Client: I have a 73-residue minibinder and its target, a CENP-V/GFA domain-containing protein from Pseudomonadota.

Target: MTRTHSASCLCGTVTVTLRGEPAARANCHCATCRDFYGTPVLSATAWPPEQVHVEGASATFPHPAKSMSRTYCASCGEIVFGTNRLGMRVVPNSLAARAHGGQLPGDLQPTMHLFYRHRVIDVVDALPKFLDGWDGPTLDDAS

Starting design: VSEKELDKFSEEQLELMLKLAKENMFGDDEVDIDAILNSNPKMSKKQKKLARRILKKHAWAFIKMMERRRAAQ

In silico complex, binder last:
Amino acid sequence: MTRTHSASCLCGTVTVTLRGEPAARANCHCATCRDFYGTPVLSATAWPPEQVHVEGASATFPHPAKSMSRTYCASCGEIVFGTNRLGMRVVPNSLAARAHGGQLPGDLQPTMHLFYRHRVIDVVDALPKFLDGWDGPTLDDAS
Amino acid sequence: VSEKELDKFSEEQLELMLKLAKENMFGDDEVDIDAILNSNPKMSKKQKKLARRILKKHAWAFIKMMERRRAAQ
């Protein structure tokens, strides 16, 4: 049986269903994620679009300068995912955590930090802190 | 994405494409796929066009195929 996660926006109008495994699980520190999602660190999962189903009245806002967009509930405004340059759906971990009583499911937990070079806050944990992209140099390597 | 399409690239070219796909999985970073591919003198015009299509529309399928190819050998 393929695993499925279902989560709704804050007001309940939009439901997102995630099938199978995410392609990546990370805390992204890049400036683009910070600015576009309105958070100092974007804790999220990335999904092939065919694994993501959306129901309810949502709308999409294209980034003014980059090949990316964010999809949000038309009623309450909550971002339910973004779509990046590769077509991946980037789903904020807040959605799944809300669906599970404020706890992020283990199979969605971040495994790494990306673009840590651009961080605006320090995070103390055991996860690898890639200075740039996935599988690149880490903060530990640079020290 | 098919094995036949991947066979049109050298191992070195496939490794570059894999690196680009992984680097762009999340944020829209400073790495410009089009600029990198267009400046690669070892890729033909046909190879560049196919690589752009794979990376921009089929990146996840490409990553999965590369994982399978490496696990098989």
């Amino acid at each position: 049986m393929t695993r499925t996660h279902s989560a709704s926006c804050l007001c309940g109008t939009v439901t997102v269903t995630l099938r199978g495994e995410p392609a990546a699980r990370a805390n992204c520190h890049c400036a683009t994620c910070r600015d576009f999602y309105g958070t100092p660190v974007l804790s999220a999962t990335a999904w092939p679009p065919e694994q993501v189903h959306v129901e309810g009245a949502s709308a999409t806002f294209p980034h003014p300068a980059k090949s990316m967009s964010r999809t949000y509930c038309a009623s309450c405004g909550e971002i339910v995912f973004g779509t990046n340059r590769l077509g991946m759906r980037v789903v904020p971990n807040s959605l799944a955590a809300r669906a599970h009583g404020g706890q992020l499911p283990g199979d969605l937990q971040p495994t790494m930090h990306l673009f840590y070079r651009h961080r605006v806050i320090d995070v103390v944990d055991a996860l690898p802190k890639f200075l740039d992209g996935w599988d690149g140099p880490t903060l530990d390597d640079a020290s | 994405v098919s094995e036949k399409e991947l066979d049109k690239f050298s191992e070195e070219q496939l490794e570059l494409m894999l690196k680009l796909a992984k680097e762009n999985m999340f944020g829209d970073d400073e790495v410009d796929i089009d600029a990198i591919l267009n400046s690669n003198p070892k890729m033909s015009k046909k190879q560049k066009k196919l690589a752009r299509r794979i990376l921009k529309k089929h990146a996840w399928a490409f990553i999965k195929m590369m994982e399978r190819r490496r696990a098989a050998q």

How does the binder sit?

Consultant: All structures and binding effects here come from computation, not measurement. The binder's second helix and following loop lie against the target. M25 touches target A46, M88 and W134, and F26 rests on a largely nonpolar patch including A26, V90 and L114. Binder K22 and D28 pair with target D135 and R85, while W60, on the fourth helix, meets target A23 and P48. Each round is compared with the template, the best design so far.

Client: Binder D29 grazes target R85, and K56 grazes R85 and L86. Tell me what D29G+K56L does to affinity.

Consultant: It raises predicted affinity and becomes the template. G29 has no steady partner and L56 remains peripheral, so the contacts don't explain the gain.

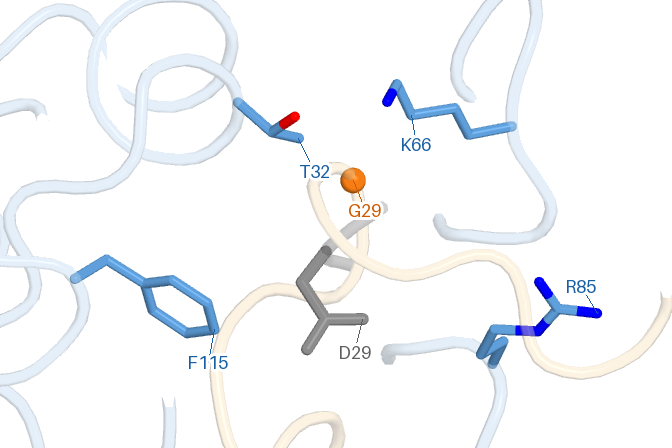
D29G near target T32, K66, R85 and F115, with the old side chain gray, the new orange and target residues blue. In every panel, a dashed line is a polar contact in that particular model; the text follows the consensus of the predictions, so the two can differ.

Client: What consequence does M25L+D28L+E30A have for binding?

Consultant: M25 touches target M88 and hydrogen-bonds to N84 through the backbone, while D28 and E30 only skim the surface. Predicted binding becomes weaker, with no reliable placement. Branched leucine may fit less well than flexible methionine, though any of the substitutions could be responsible.

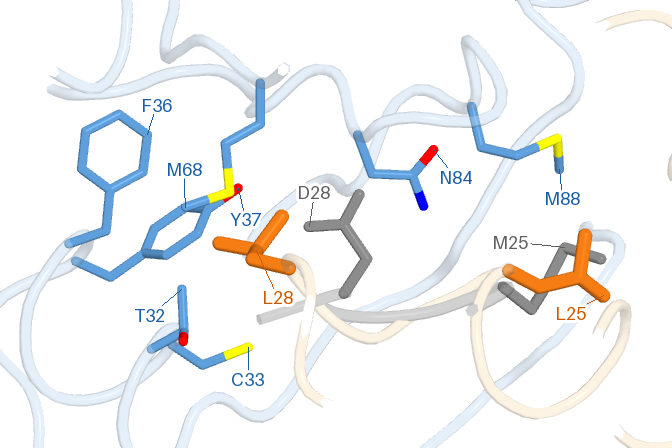
M25L and D28L near target M68, N84 and M88.

Client: True or false: E23D+N24H+D28G binds less tightly than the template.

Consultant: E23 and D28 make only glancing contacts, and N24 meets target N84 and L86. False; it is predicted to bind more tightly, and carries forward. D23 now rests on target F115, H24 keeps its predecessor's contacts, and F26 adds target R25. The shorter acid may settle better against F115, but its share isn't isolated.

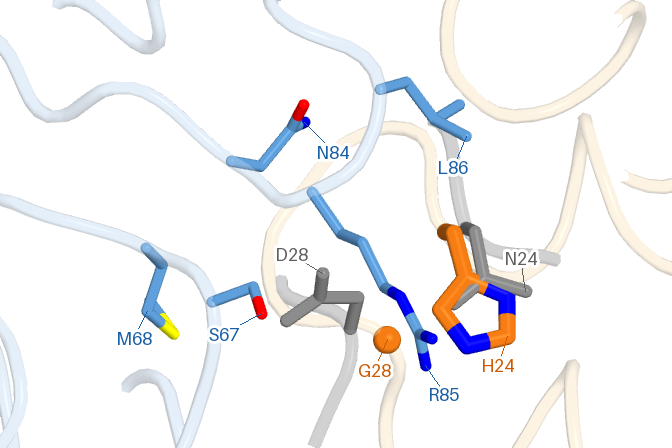
N24H and D28G near target N84, R85 and L86.

Client: Is binding enhanced by M25T+F26L+G28F?

Consultant: M25 sits against target A46 and M88, F26 covers the nonpolar patch, and G28 brushes F115. No, predicted binding is greatly diminished, and no dependable pose emerges. Threonine may lack methionine's reach, or phenylalanine may crowd the loop at 28.

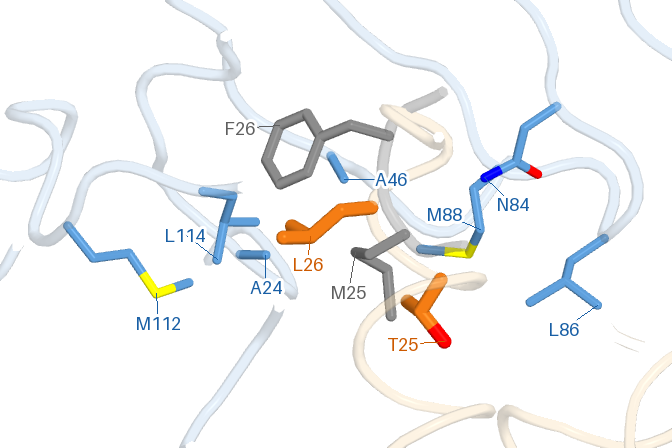
M25T and F26L near target A46, M88 and L114.

Client: Binder H24 meets target N84 and L86, and F26 lies on the patch. Tell me what H24V+F26Y does to affinity.

Consultant: It lowers predicted affinity sharply, leaving the placement uncertain. Tyrosine's hydroxyl may be unwelcome among nonpolar groups, and valine may suit the helix poorly.

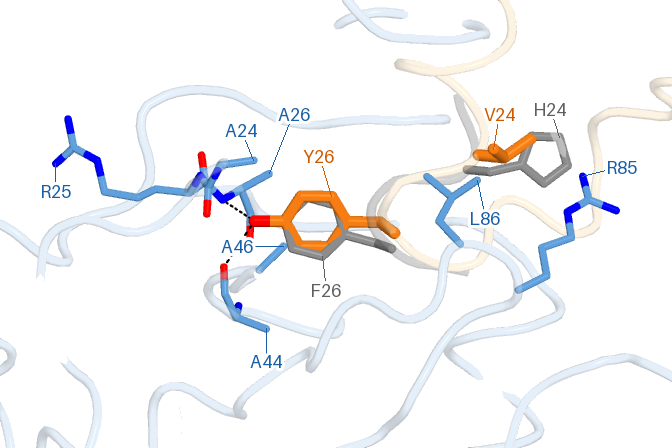
H24V and F26Y near target A24, A26, A46 and L86.

Client: Binder G28, G29 and E30 only skim the target, around F115, K66 and T32. What consequence does G28F+G29K+E30K have?

Consultant: Modelled binding becomes much weaker, without a trustworthy pose. Losing both glycines could restrict the loop, and the lysines bring positive charge near target K66.

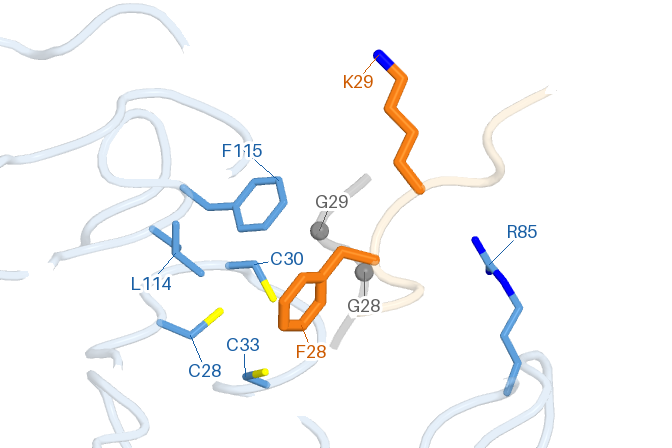
G28F and G29K near target C30, R85 and F115.

Client: True or false: F26R, replacing the ring on the nonpolar patch, binds less tightly than the template.

Consultant: True, far less tightly in the prediction, with no settled position. This substitution stands alone, so the loss belongs to it. Burying a charge among nonpolar side chains is probably too costly.

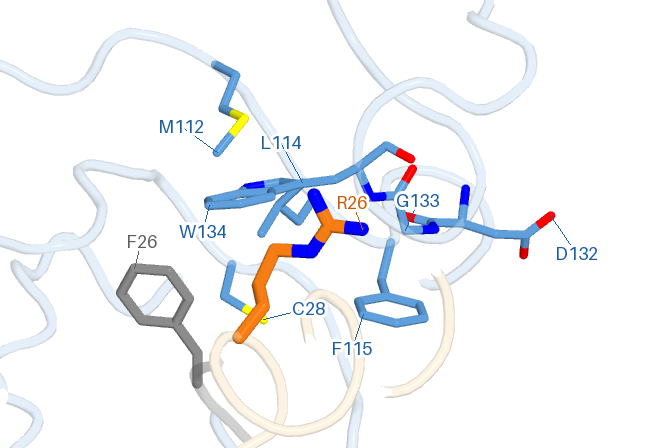
F26R laid onto the earlier design's pose, near target L114, F115 and W134.

Client: Binder D23 rests on target F115, and E30 grazes A31, T32 and H118. Is binding enhanced by D23N+E30N?

Consultant: No, predicted binding is essentially unaltered, so the template stays. N23 adds contact with target G133 and a hydrogen bond to W134's backbone, while N30 has no steady partner and binder D32 loses its salt bridge to target R85. Gains and losses may cancel.

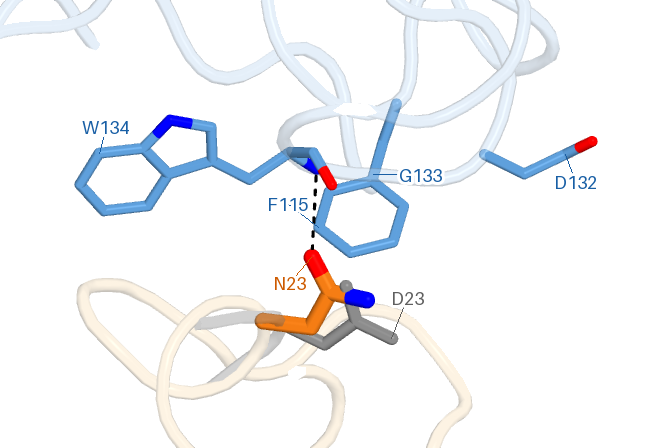
D23N near target F115, G133 and W134.

Client: Tell me what M25K+E30Y+D32E does to affinity.

Consultant: M25 lies against target A46 and M88, E30 is peripheral, and D32 pairs with target R85. Predicted affinity drops steeply, and no convincing pose remains. Lysine's charge in methionine's nonpolar seat is a plausible cause, though untested alone.

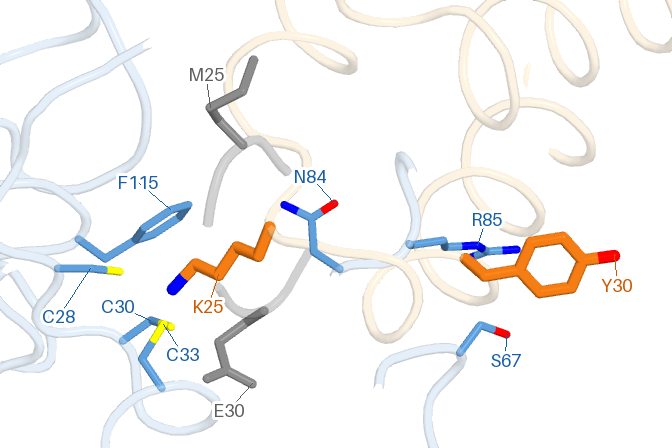
M25K and E30Y laid onto the earlier design's pose, near target C30, N84 and R85.

Client: Binder F26 still spans the patch, and I33 brushes target R85 and L86. What consequence does F26V+I33L have?

Consultant: Predicted binding becomes stronger, making this the template. V26 keeps only target L114, L33 grazes L86, and binder D32's salt bridge goes. However, M25 gains target W134, and E30 packs against target A31 and hydrogen-bonds to its backbone. A smaller nonpolar residue may let the loop reseat, although I33L could contribute.

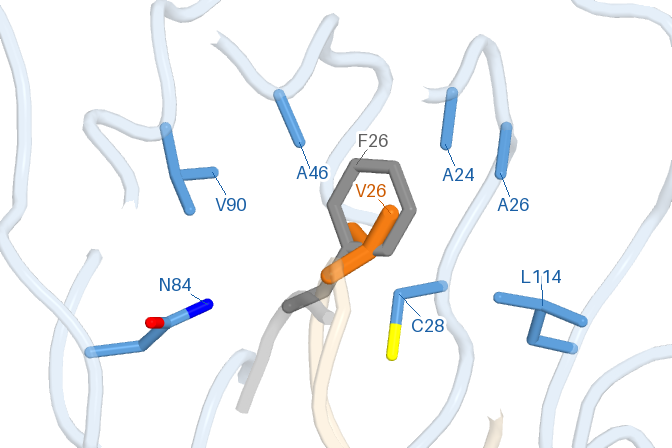
F26V near target A26, V90 and L114.

Client: Binder R52 sits close to target R85. True or false: R52F binds less tightly than the template.

Consultant: False; it is expected to bind more tightly, and is kept. F52 hardly reaches R85, so the benefit probably comes from removing repulsion between positive charges.

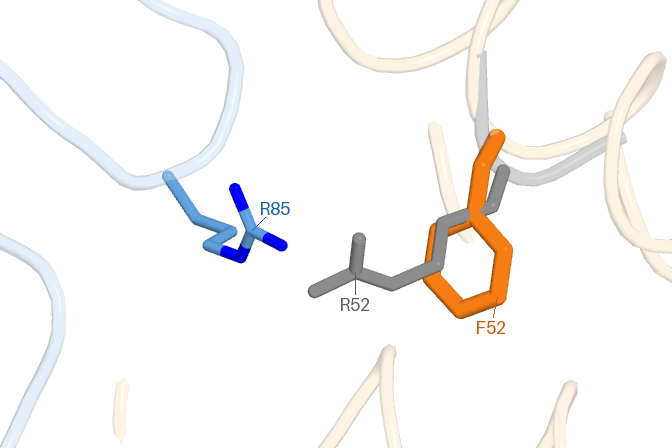
R52F beside target R85.

Client: Is binding enhanced by K19L+D23M+F52L?

Consultant: K19 has no steady partner, D23 now skims target F115, G133 and W134, and F52 grazes R85. No, computed binding is heavily diminished. M23 presses on F115 and G133, L19 and L52 make no lasting contact, and M25 trades target W134 for A24. The longer residue at 23 may pull M25 out of place.

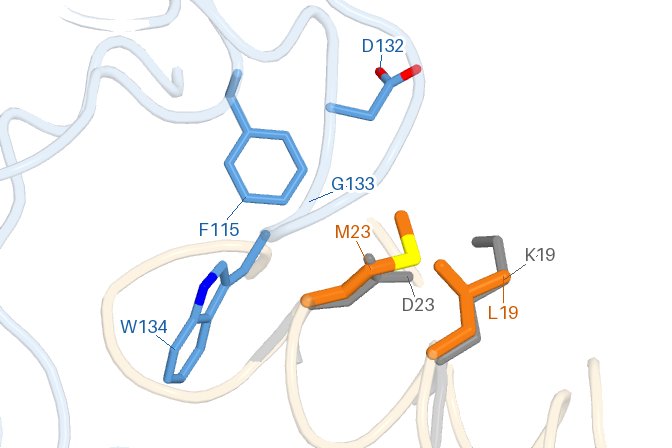
K19L and D23M near target F115, G133 and W134.

Client: Tell me what D23S+M25E+G29S does to affinity.

Consultant: D23 is marginal, M25 touches target A46, M88 and W134, and G29 makes a backbone hydrogen bond with target K66. Predicted affinity falls a long way. S23 bonds to W134's backbone and S29 meets target T32, but E25 shifts to target A23 and A24. Binder K22 loses its salt bridge, and V26 leaves target L114. A charge at 25 again seems ill suited.

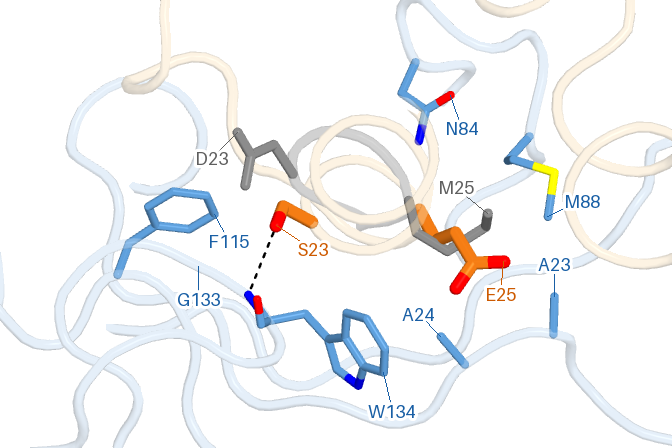
D23S and M25E near target A23, A24, M88 and W134.

Client: What consequence does G29S+E30A+L56W have?

Consultant: G29 bonds to target K66, E30 packs and hydrogen-bonds at target A31 and T32, and L56 leans on R85. Predicted binding becomes much weaker. W56 keeps R85 and binder K57 gains a backbone bond to target L86, but S29 and A30 lose their hydrogen bonds. That loosened loop is the likely cost.

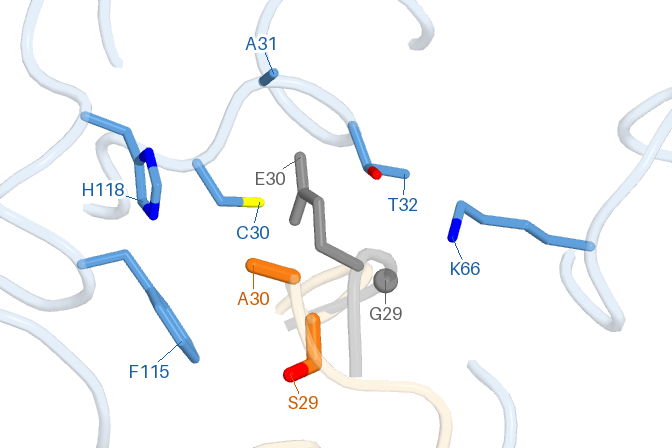
G29S and E30A near target A31, T32 and K66.

Client: Binder E30 holds target A31 and T32, and L56 leans on R85. True or false: E30W+L56V binds less tightly than the template.

Consultant: True, much less tightly as modelled. W30 merely brushes T32, and V56 only skims R85 and its neighbors. Tryptophan presumably cannot replace glutamate's hydrogen bonds, and valine may be too short.

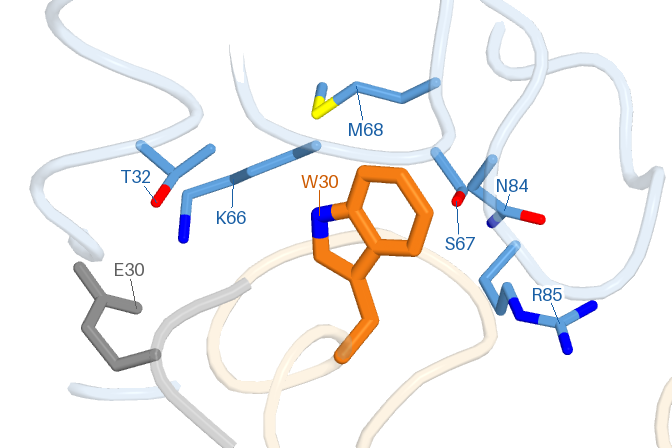
E30W, with the old binder laid onto the new pose, near target T32, K66 and R85.

Client: Binder W60 rests on target A23 and P48, while D7 and R70 have no steady partners. Is binding enhanced by D7S+W60K+R70K?

Consultant: Yes, enhanced in the prediction, giving a new template. K60 keeps both contacts and hydrogen-bonds to target Q51 and the backbone of E21. Binder I63 gains target W134, though A59 leaves L86. Lysine's nonpolar stem and charged tip seem to suit this mixed surface. S7 and K70 remain out of contact, but their effects aren't separated.

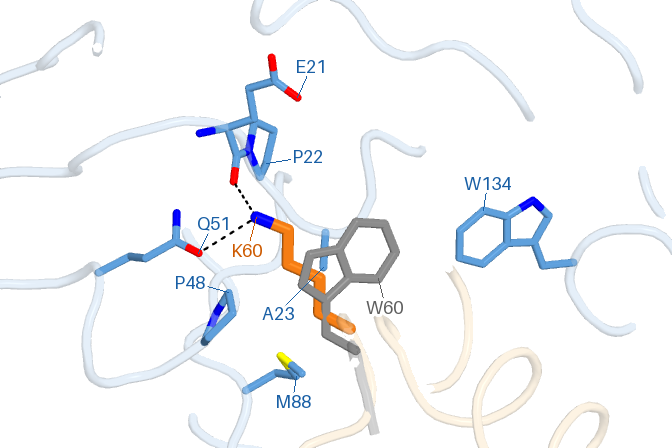
W60K near target E21, A23, P48 and Q51.

Client: Binder L33 and L55 both graze target L86. Tell me what L33T+L55F does to affinity.

Consultant: It lowers predicted affinity greatly. F55, M25 and A59 now press on L86, but T33 loses touch and L56 leaves target R85. The substitutions may disturb how the binder's helices pack; the contacts alone don't settle it.

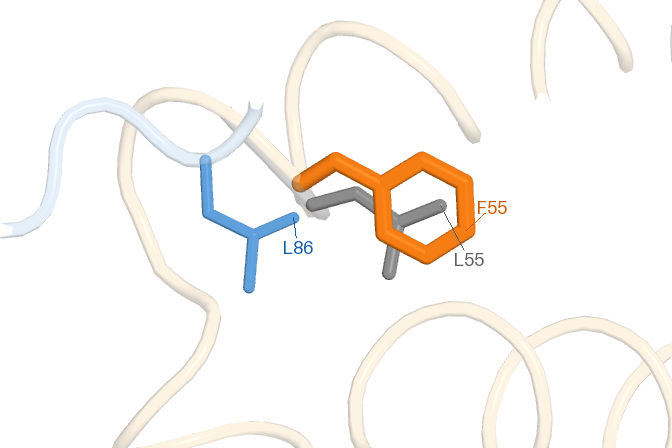
L55F beside target L86.

Client: Which design comes out best?

Consultant: The template from the W60K round, with a confidently modelled interface and far better predicted binding than the start. It carries D7S+E23D+N24H+F26V+D28G+D29G+I33L+R52F+K56L+W60K+R70K.

Final design: VSEKELSKFSEEQLELMLKLAKDHMVGGGEVDLDAILNSNPKMSKKQKKLAFRILLKHAKAFIKMMERRKAAQ

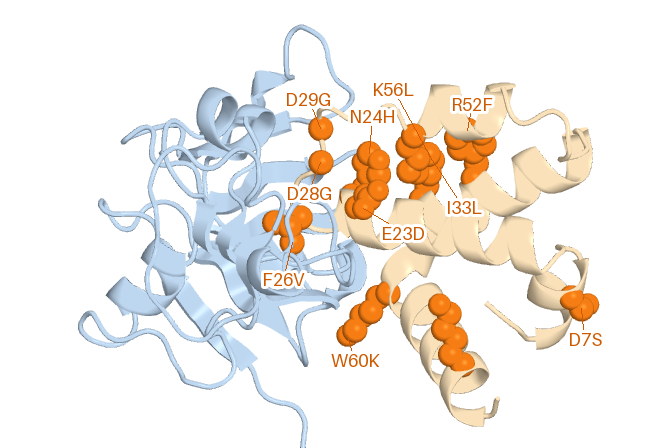
The final complex, with the target pale blue, the binder pale orange and side chains that differ from the start as orange spheres.

Client: What does this target want from a binder?

Consultant: The predictions favor methionine at 25 against target A23, A46, M88 and W134, flanked by histidine at 24 on target L86 and a small nonpolar residue at 26 on L114. They favor glycines at 28 and 29, and glutamate at 30 bonding to target A31 and T32. Binder K22 and D34 pair with target D135 and R85. On the fourth helix, leucine suits 56, lysine at 60 reaches target E21 and Q51, and isoleucine at 63 meets W134.

The clearest things to avoid are arginine at 26 and, at 52, a positive charge beside target R85. The predictions also disfavor replacing M25, putting bulk at 28 or giving up E30's hydrogen bonds, though that evidence comes from combined substitutions.